# Nanobody variants against a bacterial Pvc16 N-terminal domain-containing protein

Target, Pvc16 N-terminal domain-containing protein: MANYRAIAATSTALAGLLRDRYPRDEFGAGLDISLYQARDFESPMQDGFSIYLFRVAVNGAMRNLTLRRSPDGRRYRPSLPLDLHYMITPWAQDSERQQRMLGWVMRLMEDTSVLSAGHLNHYMPETDTFGAQEGIEVVCDPLSLNDYLTLWDRLRRLPSSATYALRMVLIDSDVSVDDGTAVQSRRFEVHEALT

Starting nanobody, numbered sequentially: EVQLVESGGGLVKPGGSLRLSCAASGFTFSDSTMAWFRQAPGKEREFVSKIFSWGQAKYADSVKGRFTISRDNAKNSLYLQMNSLRAEDTAVYYCARLELTGKDEDKIWGQGTLVTVSS

Predicted structure:
């Protein structure tokens, strides 16, 4: 079940999608595709794509989801619905190559309108990290010019990038509400698959 | 025609090691995600490990640190090095190709190779 690990899992699946799909005949087999923190822009990769999660927002329209029913018959507190905002940046030594990579990734993201549970779980060690009915909507979400210039200024040497919102990432609760008492039915664990 | 043939199973004592192999044909092996699954008697088939075309591996928690998946694209071969074997590792081990088709992940299976861990 997708619990607090859902954010990292979504990022991992997005990186996996890019690794699977990029045309090796066009760009070569050695592209680096990595999840970035802000500090990574200080010494960026030479050839590849960075994926930077720059904003996580609660989906306000879906904030009051109903209680979640699990297959064990228990009811749990509602999932927390999130929108994840990613900036995808192609890096290359040559500007023409960088712009071809940008065009390719923007085409890929446009053609990928929903990440299904099957696609997401393919890149995870657990086969049911995302439930069979879960889908993450992929939306092109360009920054305002002011926000873009702010990021460009702060991230130093930022090449042309594309921004996307991945909508309705659900963080499930382990708190049961059956028998009128909240019951914690699972241990919280940190798995190395999150790294 | 996709074909996956596992080998290397056998009887081994607890704490021992074993190396499984899977010979693949009928598809572009170097572009594929490959995996090992296992099925103990009376249980459902469960994920053990997968390796992507770019070489990154993922492991089930129960085998992490003990098992190592690898691939040799020149030989169209998938491997599973199993160390520190335990009785609960006893199962038929299956090689699989994982392919995304539409919204689903399709799995194509080999015939399996039996691993028995007992005193």
């Amino acid at each position: 079940m997708a619990n607090y690990r859902a954010i990292a899992a979504t990022s991992t699946a997005l990186a996996g999608l890019l690794r699977d799909r990029y045309p090796r005949d066009e760009f070569g087999a050695g592209l680096d595709i990595s999840l970035y923190q802000a500090r990574d822009f200080e010494s960026p990769m030479q050839d590849g794509f960075s994926i930077y999660l720059f904003r996580v927002a609660v989906n306000g329209a879906m904030r009051n989801l109903t209680l979640r029913r699990s297959p064990d018959g228990r009811r749990y507190r509602p999932s927390l619905p999130l929108d994840l905002h990613y900036m995808i940046t192609p890096w290359a030594q040559d500007s023409e190559r960088q712009q071809r990579m940008l065009g390719w990734v923007m085409r890929l993201m446009e053609d990928t309108s929903v990440l299904s549970a099957g696609h997401l779980n393919h890149y995870m060690p657990e086969t049911d990290t995302f439930g069979a009915q879960e889908g993450i909507e992929v939306v092109c979400d360009p920054l305002s010019l002011n926000d873009y210039l702010t990021l460009w200024d702060r991230l130093r040497r930022l090449p042309s990038s594309a921004t996307y919102a991945l909508r309705m990432v659900l963080i499930d609760s382990d708190v049961s509400v059956d028998d009128g008492t909240a019951v914690q039915s699972r241990r919280f664990e940190v798995h190395e698959a999150l790294t | 025609e996709v074909q996956l043939v596992e080998s290397g199973g056998g009887l081994v004592k607890p704490g021992g090691s074993l190396r499984l192999s899977c010979a693949a044909s009928g598809f572009t092996f170097s572009d594929s995600t490959m995996a090992w699954f296992r099925q103990a008697p009376g249980k459902e088939r469960e994920f053990v490990s997968k390796i992507f075309s770019w070489g990154q591996a993922k492991y089930a928690d129960s085998v992490k640190g003990r098992f190592t998946i690898s691939r040799d694209n020149a030989k169209n071969s998938l491997y599973l090095q199993m160390n520190s074997l335990r009785a609960e590792d006893t199962a038929v081990y299956y090689c699989a190709r994982l392919e995304l088709t539409g919204k689903d992940e399709d799995k194509i299976w080999g015939q399996g190779t039996l691993v028995t861990v007992s005193s």

All structures and binding effects here were computed, and none was measured.

## G102T+K103N

In the binder's CDR3, G102 made a backbone hydrogen bond to target H119, while K103 made one to target S116 and rested against it. As a result of G102T+K103N, predicted affinity increased, and this became the working design.

T102 only grazed H119 and N103 kept the S116 bond, while binder T101 gained a backbone bond to H119. The loop may have settled more favorably, though this variant did not separate the edits.

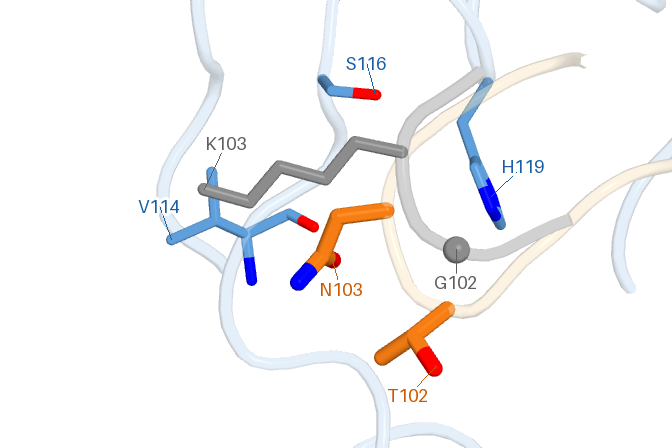
G102T and K103N (old side chains gray, new orange) with target V114, S116 and H119 (blue). Each close-up shows one of several predicted models, with close polar atoms joined by dashes; the description keeps to bonds found in a majority of the models.

## W54V+E105D

W54 in CDR2 lay against target G16, R19, D20 and Y123. E105 in CDR3 touched target G118 and H122, hydrogen-bonding to the latter. Set against the working design, the predicted affinity of W54V+E105D came out far behind.

No reliable pose emerged. Both side chains became shorter, so lost aromatic surface, lost reach toward H122, or both could be responsible.

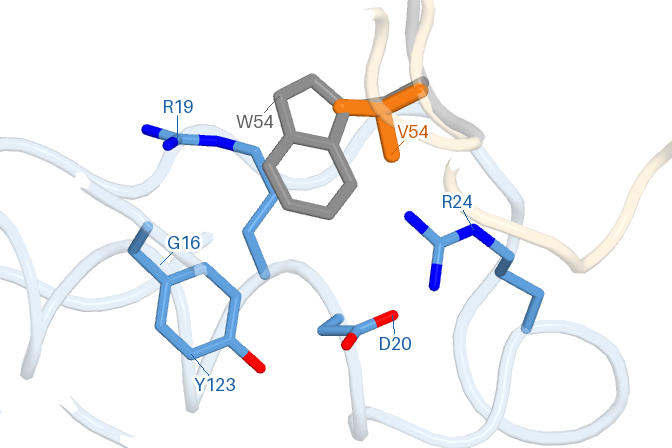
W54V laid onto the earlier pose, with target G16, R19, D20, R24 and Y123.

## L100N

L100 in CDR3 sat against target H119 and H122. L100N was predicted to be affinity-reducing.

N100 still touched both histidines and added hydrogen bonds to target Y123 and the H119 backbone. These probably failed to repay the cost of stripping water from an amide where leucine had fitted.

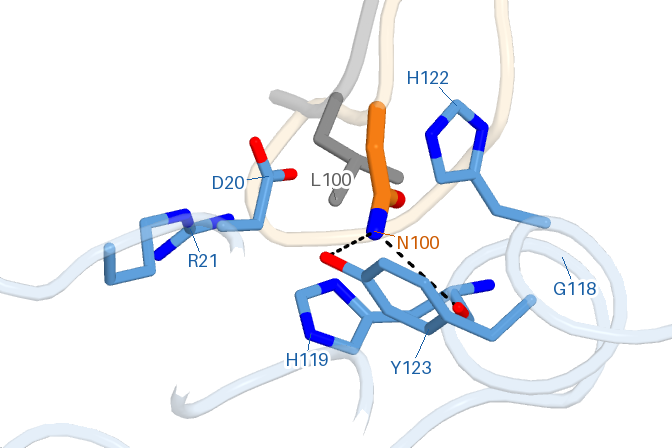
L100N with target D20, R21, G118, H119, H122 and Y123.

## K58F+T102P

K58 in CDR2 contacted target P125, and T102 in CDR3 brushed target H119. With K58F+T102P, the modelled interaction was reinforced, and both edits were kept.

F58 covered target M124 as well as P125, and P102 made a backbone hydrogen bond to H119. A ring suits that nonpolar patch and proline may stiffen the loop, so either could have helped.

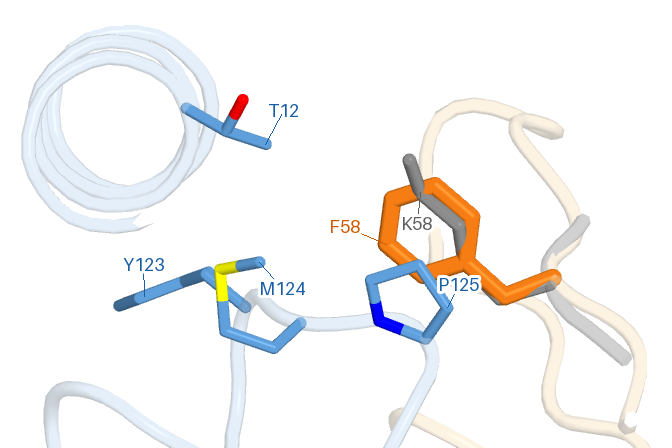
K58F with target T12, Y123, M124 and P125.

## D104P+E105A

In CDR3, D104 skimmed target S116, G118 and H119, while E105 hydrogen-bonded to target H122. The computed verdict on D104P+E105A was strongly destabilizing for binding.

Neither new residue held a lasting contact. The pose shifted, and binder T101 and N103 lost their backbone bonds to H119 and S116, suggesting that the edited stretch had supported the neighboring loop.

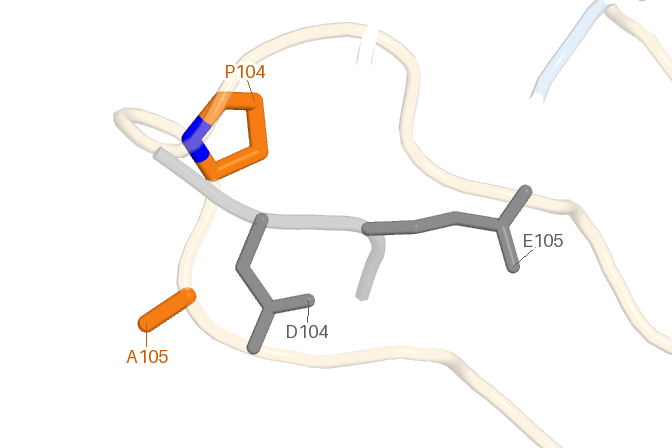
D104P and E105A, with the old binder laid onto the new pose.

## F58D

Binder F58 lay over target M124 and P125. Compared with the working design, F58D was predicted to bind worse.

D58 reached only P125. A short, charged side chain probably suits this nonpolar surface poorly.

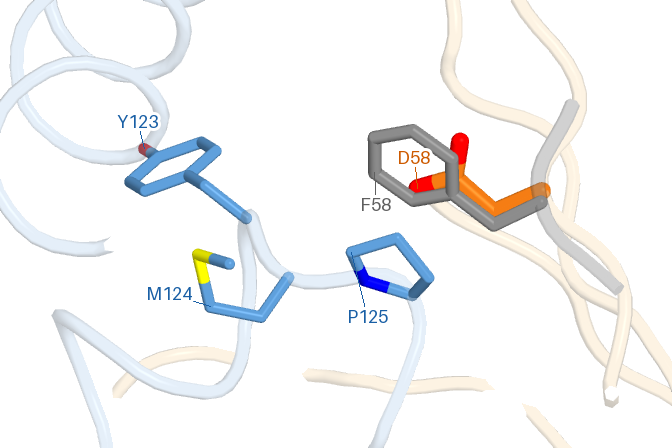
F58D with target Y123, M124 and P125.

## E105R

Binder E105 leaned on target H122 and hydrogen-bonded to it. As a result of E105R, predicted affinity fell sharply.

R105 found no stable partner, and binder T101 and N103 again lost their backbone bonds to the target. Glutamate can accept a hydrogen bond from histidine, and swapping it for a longer, positive donor apparently unseated CDR3.

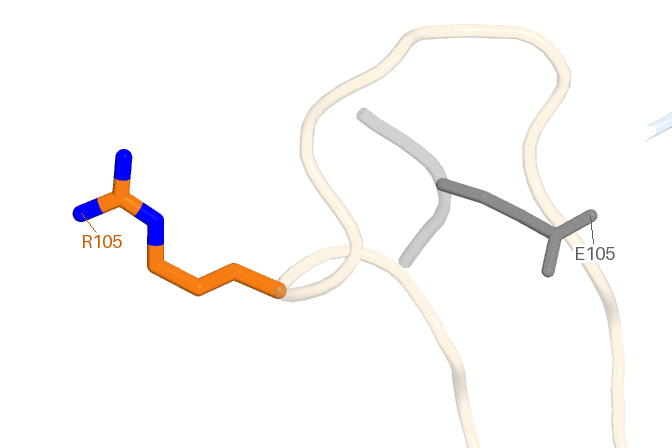
E105R, with the old binder laid onto the new pose.

## F52I+T101Q

F52 in CDR2 pressed against target H122 and Y123, and T101 in CDR3 made a backbone bond to target H119. In predicted affinity, F52I+T101Q trailed the working design by a wide margin.

The binder could not be placed with confidence. Losing ring-to-ring contact is a plausible cause, but T101Q may have contributed.

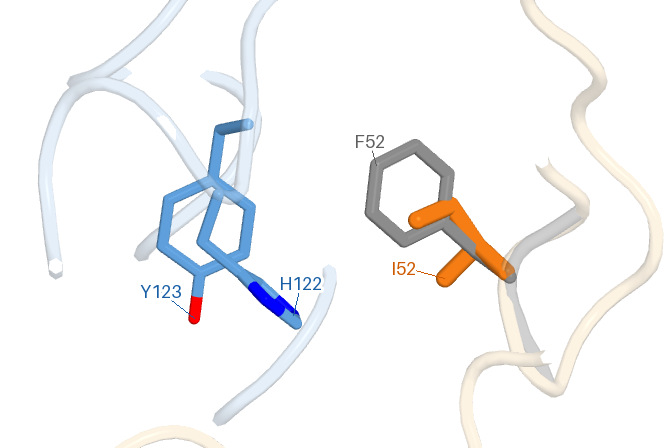
F52I laid onto the earlier pose, with target H122 and Y123.

## T33Y

T33 in CDR1 touched target H122 and hydrogen-bonded to it. The prediction marked T33Y as strongly affinity-reducing.

There was no dependable pose to inspect. Tyrosine retains a hydroxyl but carries it much farther out, and its ring probably crowded the space beside H122.

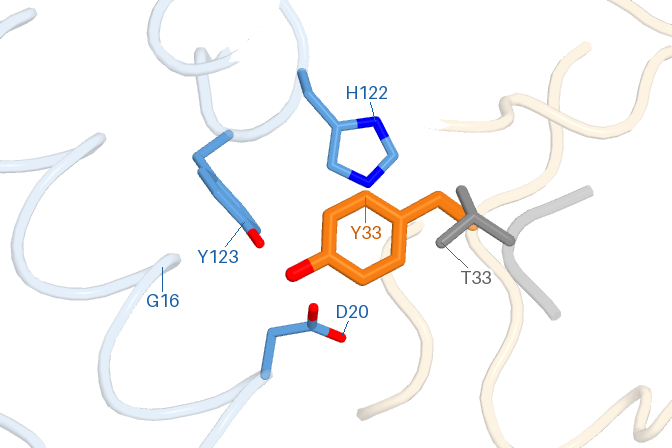
T33Y with target G16, D20, H122 and Y123.

## S53K

S53 in CDR2 had no consistent contact with the target. Due to S53K, the modelled interaction was strengthened, and the edit joined the working design.

K53 lay along target D20, forming a salt bridge with it and a hydrogen bond to its backbone. These gains apparently outweighed the nearby positive charge of target R24.

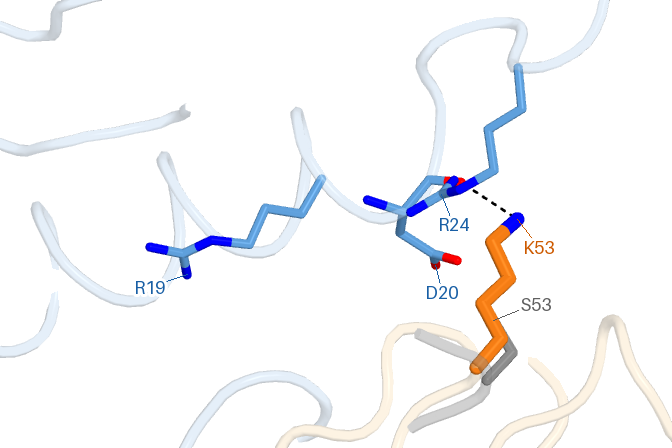
S53K with target R19, D20 and R24.

## T33S+L100W

Binder T33 hydrogen-bonded to target H122, and binder L100 nestled against target H119, H122 and Y123. T33S+L100W was computed to be highly destabilizing for binding.

S33 hardly reached H122. W100 kept H119 but contacted target L17 and R21 in place of H122 and Y123. Both positions loosened their hold on H122, which may explain the loss.

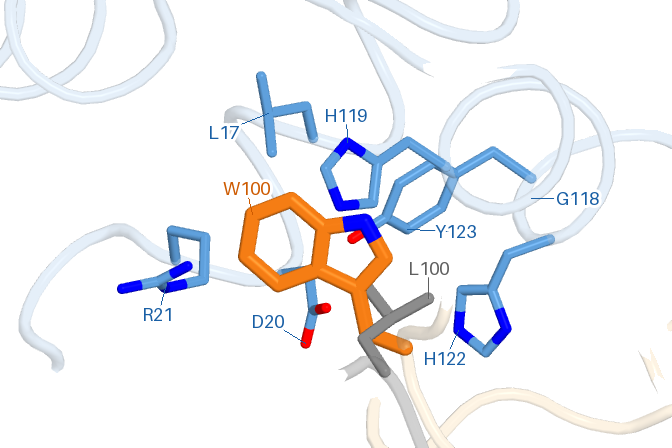
L100W with target L17, D20, R21, G118, H119, H122 and Y123.

## N103K

Binder N103 made a backbone hydrogen bond to target S116. Against the working design, N103K was predicted to be about equivalent, and N103 stayed.

K103 made the same bond, so the choice between these side chains seemed unimportant. This hints that G102T drove the first variant's gain, although the background had since changed.

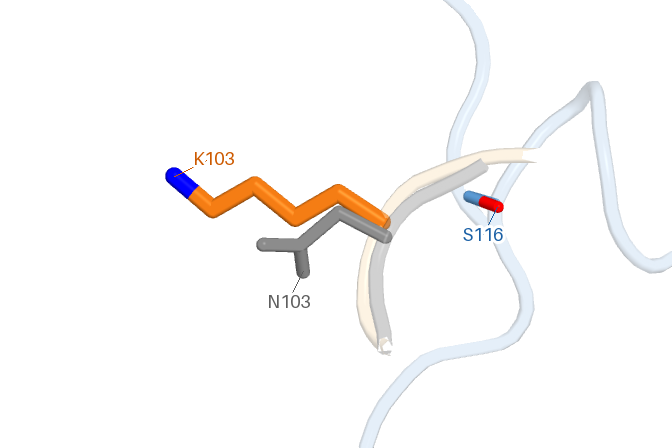
N103K with target S116.

## K50T+L98F

K50 in CDR2 hydrogen-bonded to the backbone of target N121, H122 and M124, while L98 in CDR3 lightly touched H122. As a result of K50T+L98F, predicted affinity dropped steeply.

The binder adopted another pose, with T50 on target M62 and F98 on target M62 and L65. Threonine lacks lysine's reach toward backbone carbonyls, which may have released the original site, though the bulkier F98 could also have interfered.

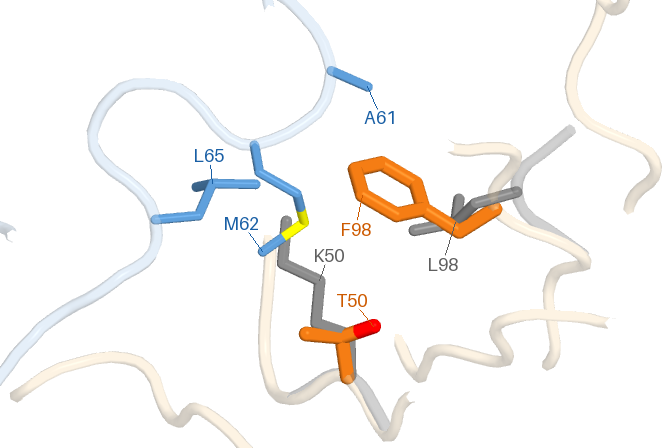
K50T and L98F with target A61, M62 and L65, the old binder laid onto the new pose.

## K53S+N103P

Binder K53 formed the salt bridge with target D20, and binder N103 made a backbone bond to target S116. The predicted affinity of K53S+N103P came out behind that of the working design.

S53 lost hold of D20. P103 kept the S116 bond and added a backbone bond with target G118, while binder P102 settled against target H119 and binder T101 lost its bond there. Given the earlier S53K result, losing lysine was the likelier cause.

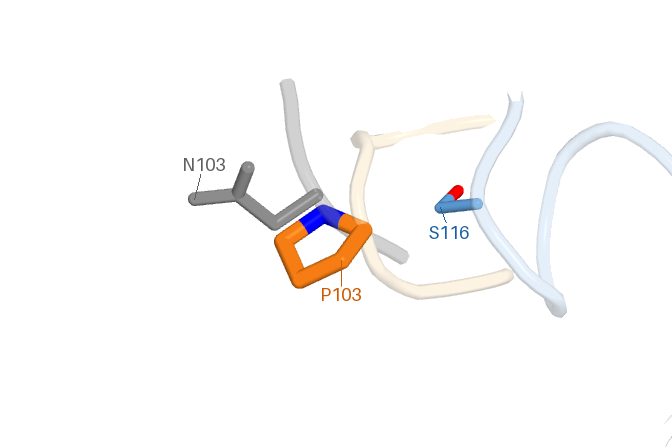
N103P with target S116.

## W54L+L98F

Binder W54 covered target R19, D20 and Y123, and binder L98 just reached target H122. W54L+L98F was predicted to be severely affinity-reducing.

No trustworthy pose resulted. Leucine may be too small to replace the flat indole, but L98F had also appeared in another large loss, so the cause remained ambiguous.

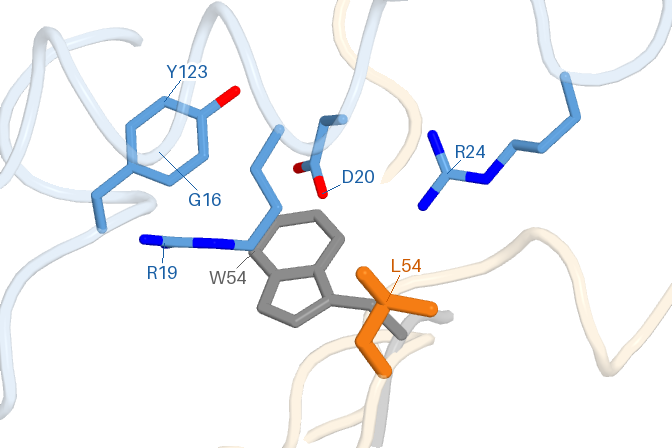
W54L with target G16, R19, D20, R24 and Y123.

## F52M+D104I

Binder F52 contacted target H122 and Y123, while binder D104 grazed target S116, G118 and H119. With F52M+D104I, the modelled interaction was badly undermined.

M52 retained only Y123, and I104 faintly touched S116. Losing the ring against H122 could explain this, as could an effect of isoleucine on the shape of CDR3.

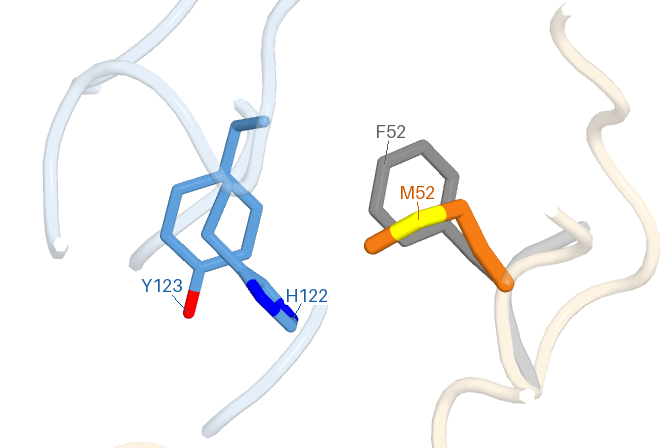
F52M with target H122 and Y123.

## F58Y

Binder F58 rested on target M124 and P125. The computed verdict on F58Y was roughly neutral for binding, and F58 was retained.

Y58 covered the same residues, suggesting that the ring did the work and the hydroxyl added little.

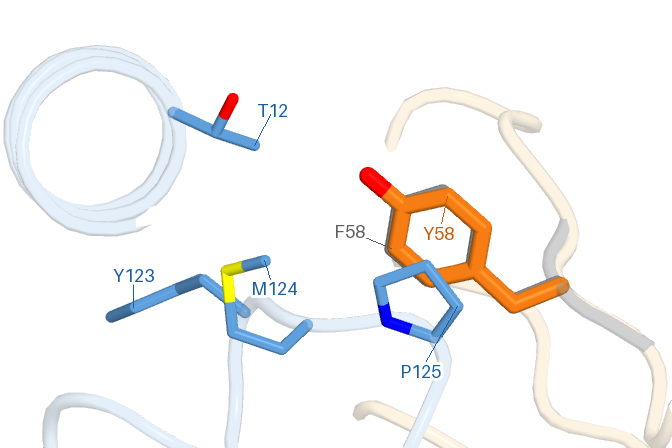
F58Y with target T12, Y123, M124 and P125.

## W54H+E105H

Binder W54 lay across target R19, D20 and Y123, and binder E105 touched target G118 and hydrogen-bonded to target H122. Relative to the working design, W54H+E105H was predicted to bind far worse.

Its placement was uncertain. Histidine offers neither tryptophan's breadth nor glutamate's negative charge, so either edit could have been costly.

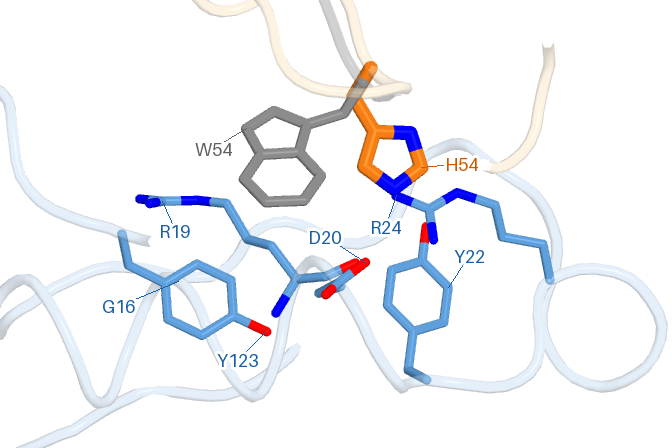
W54H laid onto the earlier pose, with target G16, R19, D20, Y22, R24 and Y123.

## The final design and what the predictions favor

The best design differed from the start by S53K+K58F+G102P+K103N. It was predicted to bind far better than the start, with a confidently modelled interface.

Final sequence: EVQLVESGGGLVKPGGSLRLSCAASGFTFSDSTMAWFRQAPGKEREFVSKIFKWGQAFYADSVKGRFTISRDNAKNSLYLQMNSLRAEDTAVYYCARLELTPNDEDKIWGQGTLVTVSS

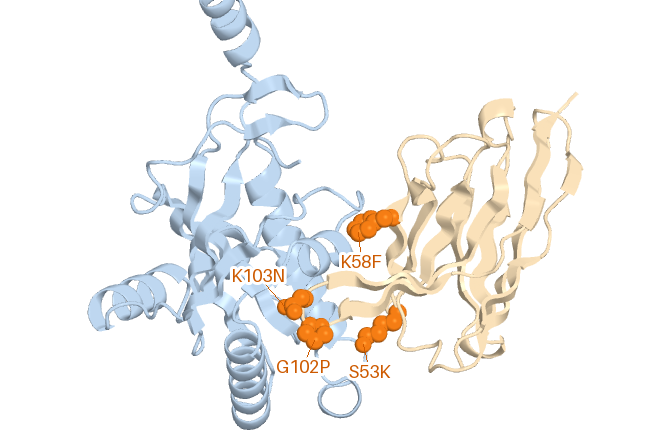
The final complex, with the target pale blue, the binder pale orange and side chains that differ from the start as orange spheres.

The predictions favored a binder that surrounds target H122 and Y123: a small hydrogen-bonding T33, an aromatic F52, a medium-sized nonpolar L100 and an acidic E105, with K50 reaching the target backbone and a broad W54 spanning Y123, R19 and D20. Single edits supported the choices at 33, 100 and 105, whereas 50, 52 and 54 were changed only in paired edits.

Around that core, they favored lysine at binder position 53 for target D20, and phenylalanine or tyrosine at 58 for target M124 and P125. Binder positions 101 to 103 engaged target H119 and S116 mainly through backbone bonds, with asparagine or lysine about equally acceptable at 103.

The predictions argued against a bulky ring at 33, aspartate at 58, asparagine at 100 and charge reversal at 105, and less directly against replacing K50, F52 or W54. Extra hydrogen bonds alone did not guarantee better predicted binding.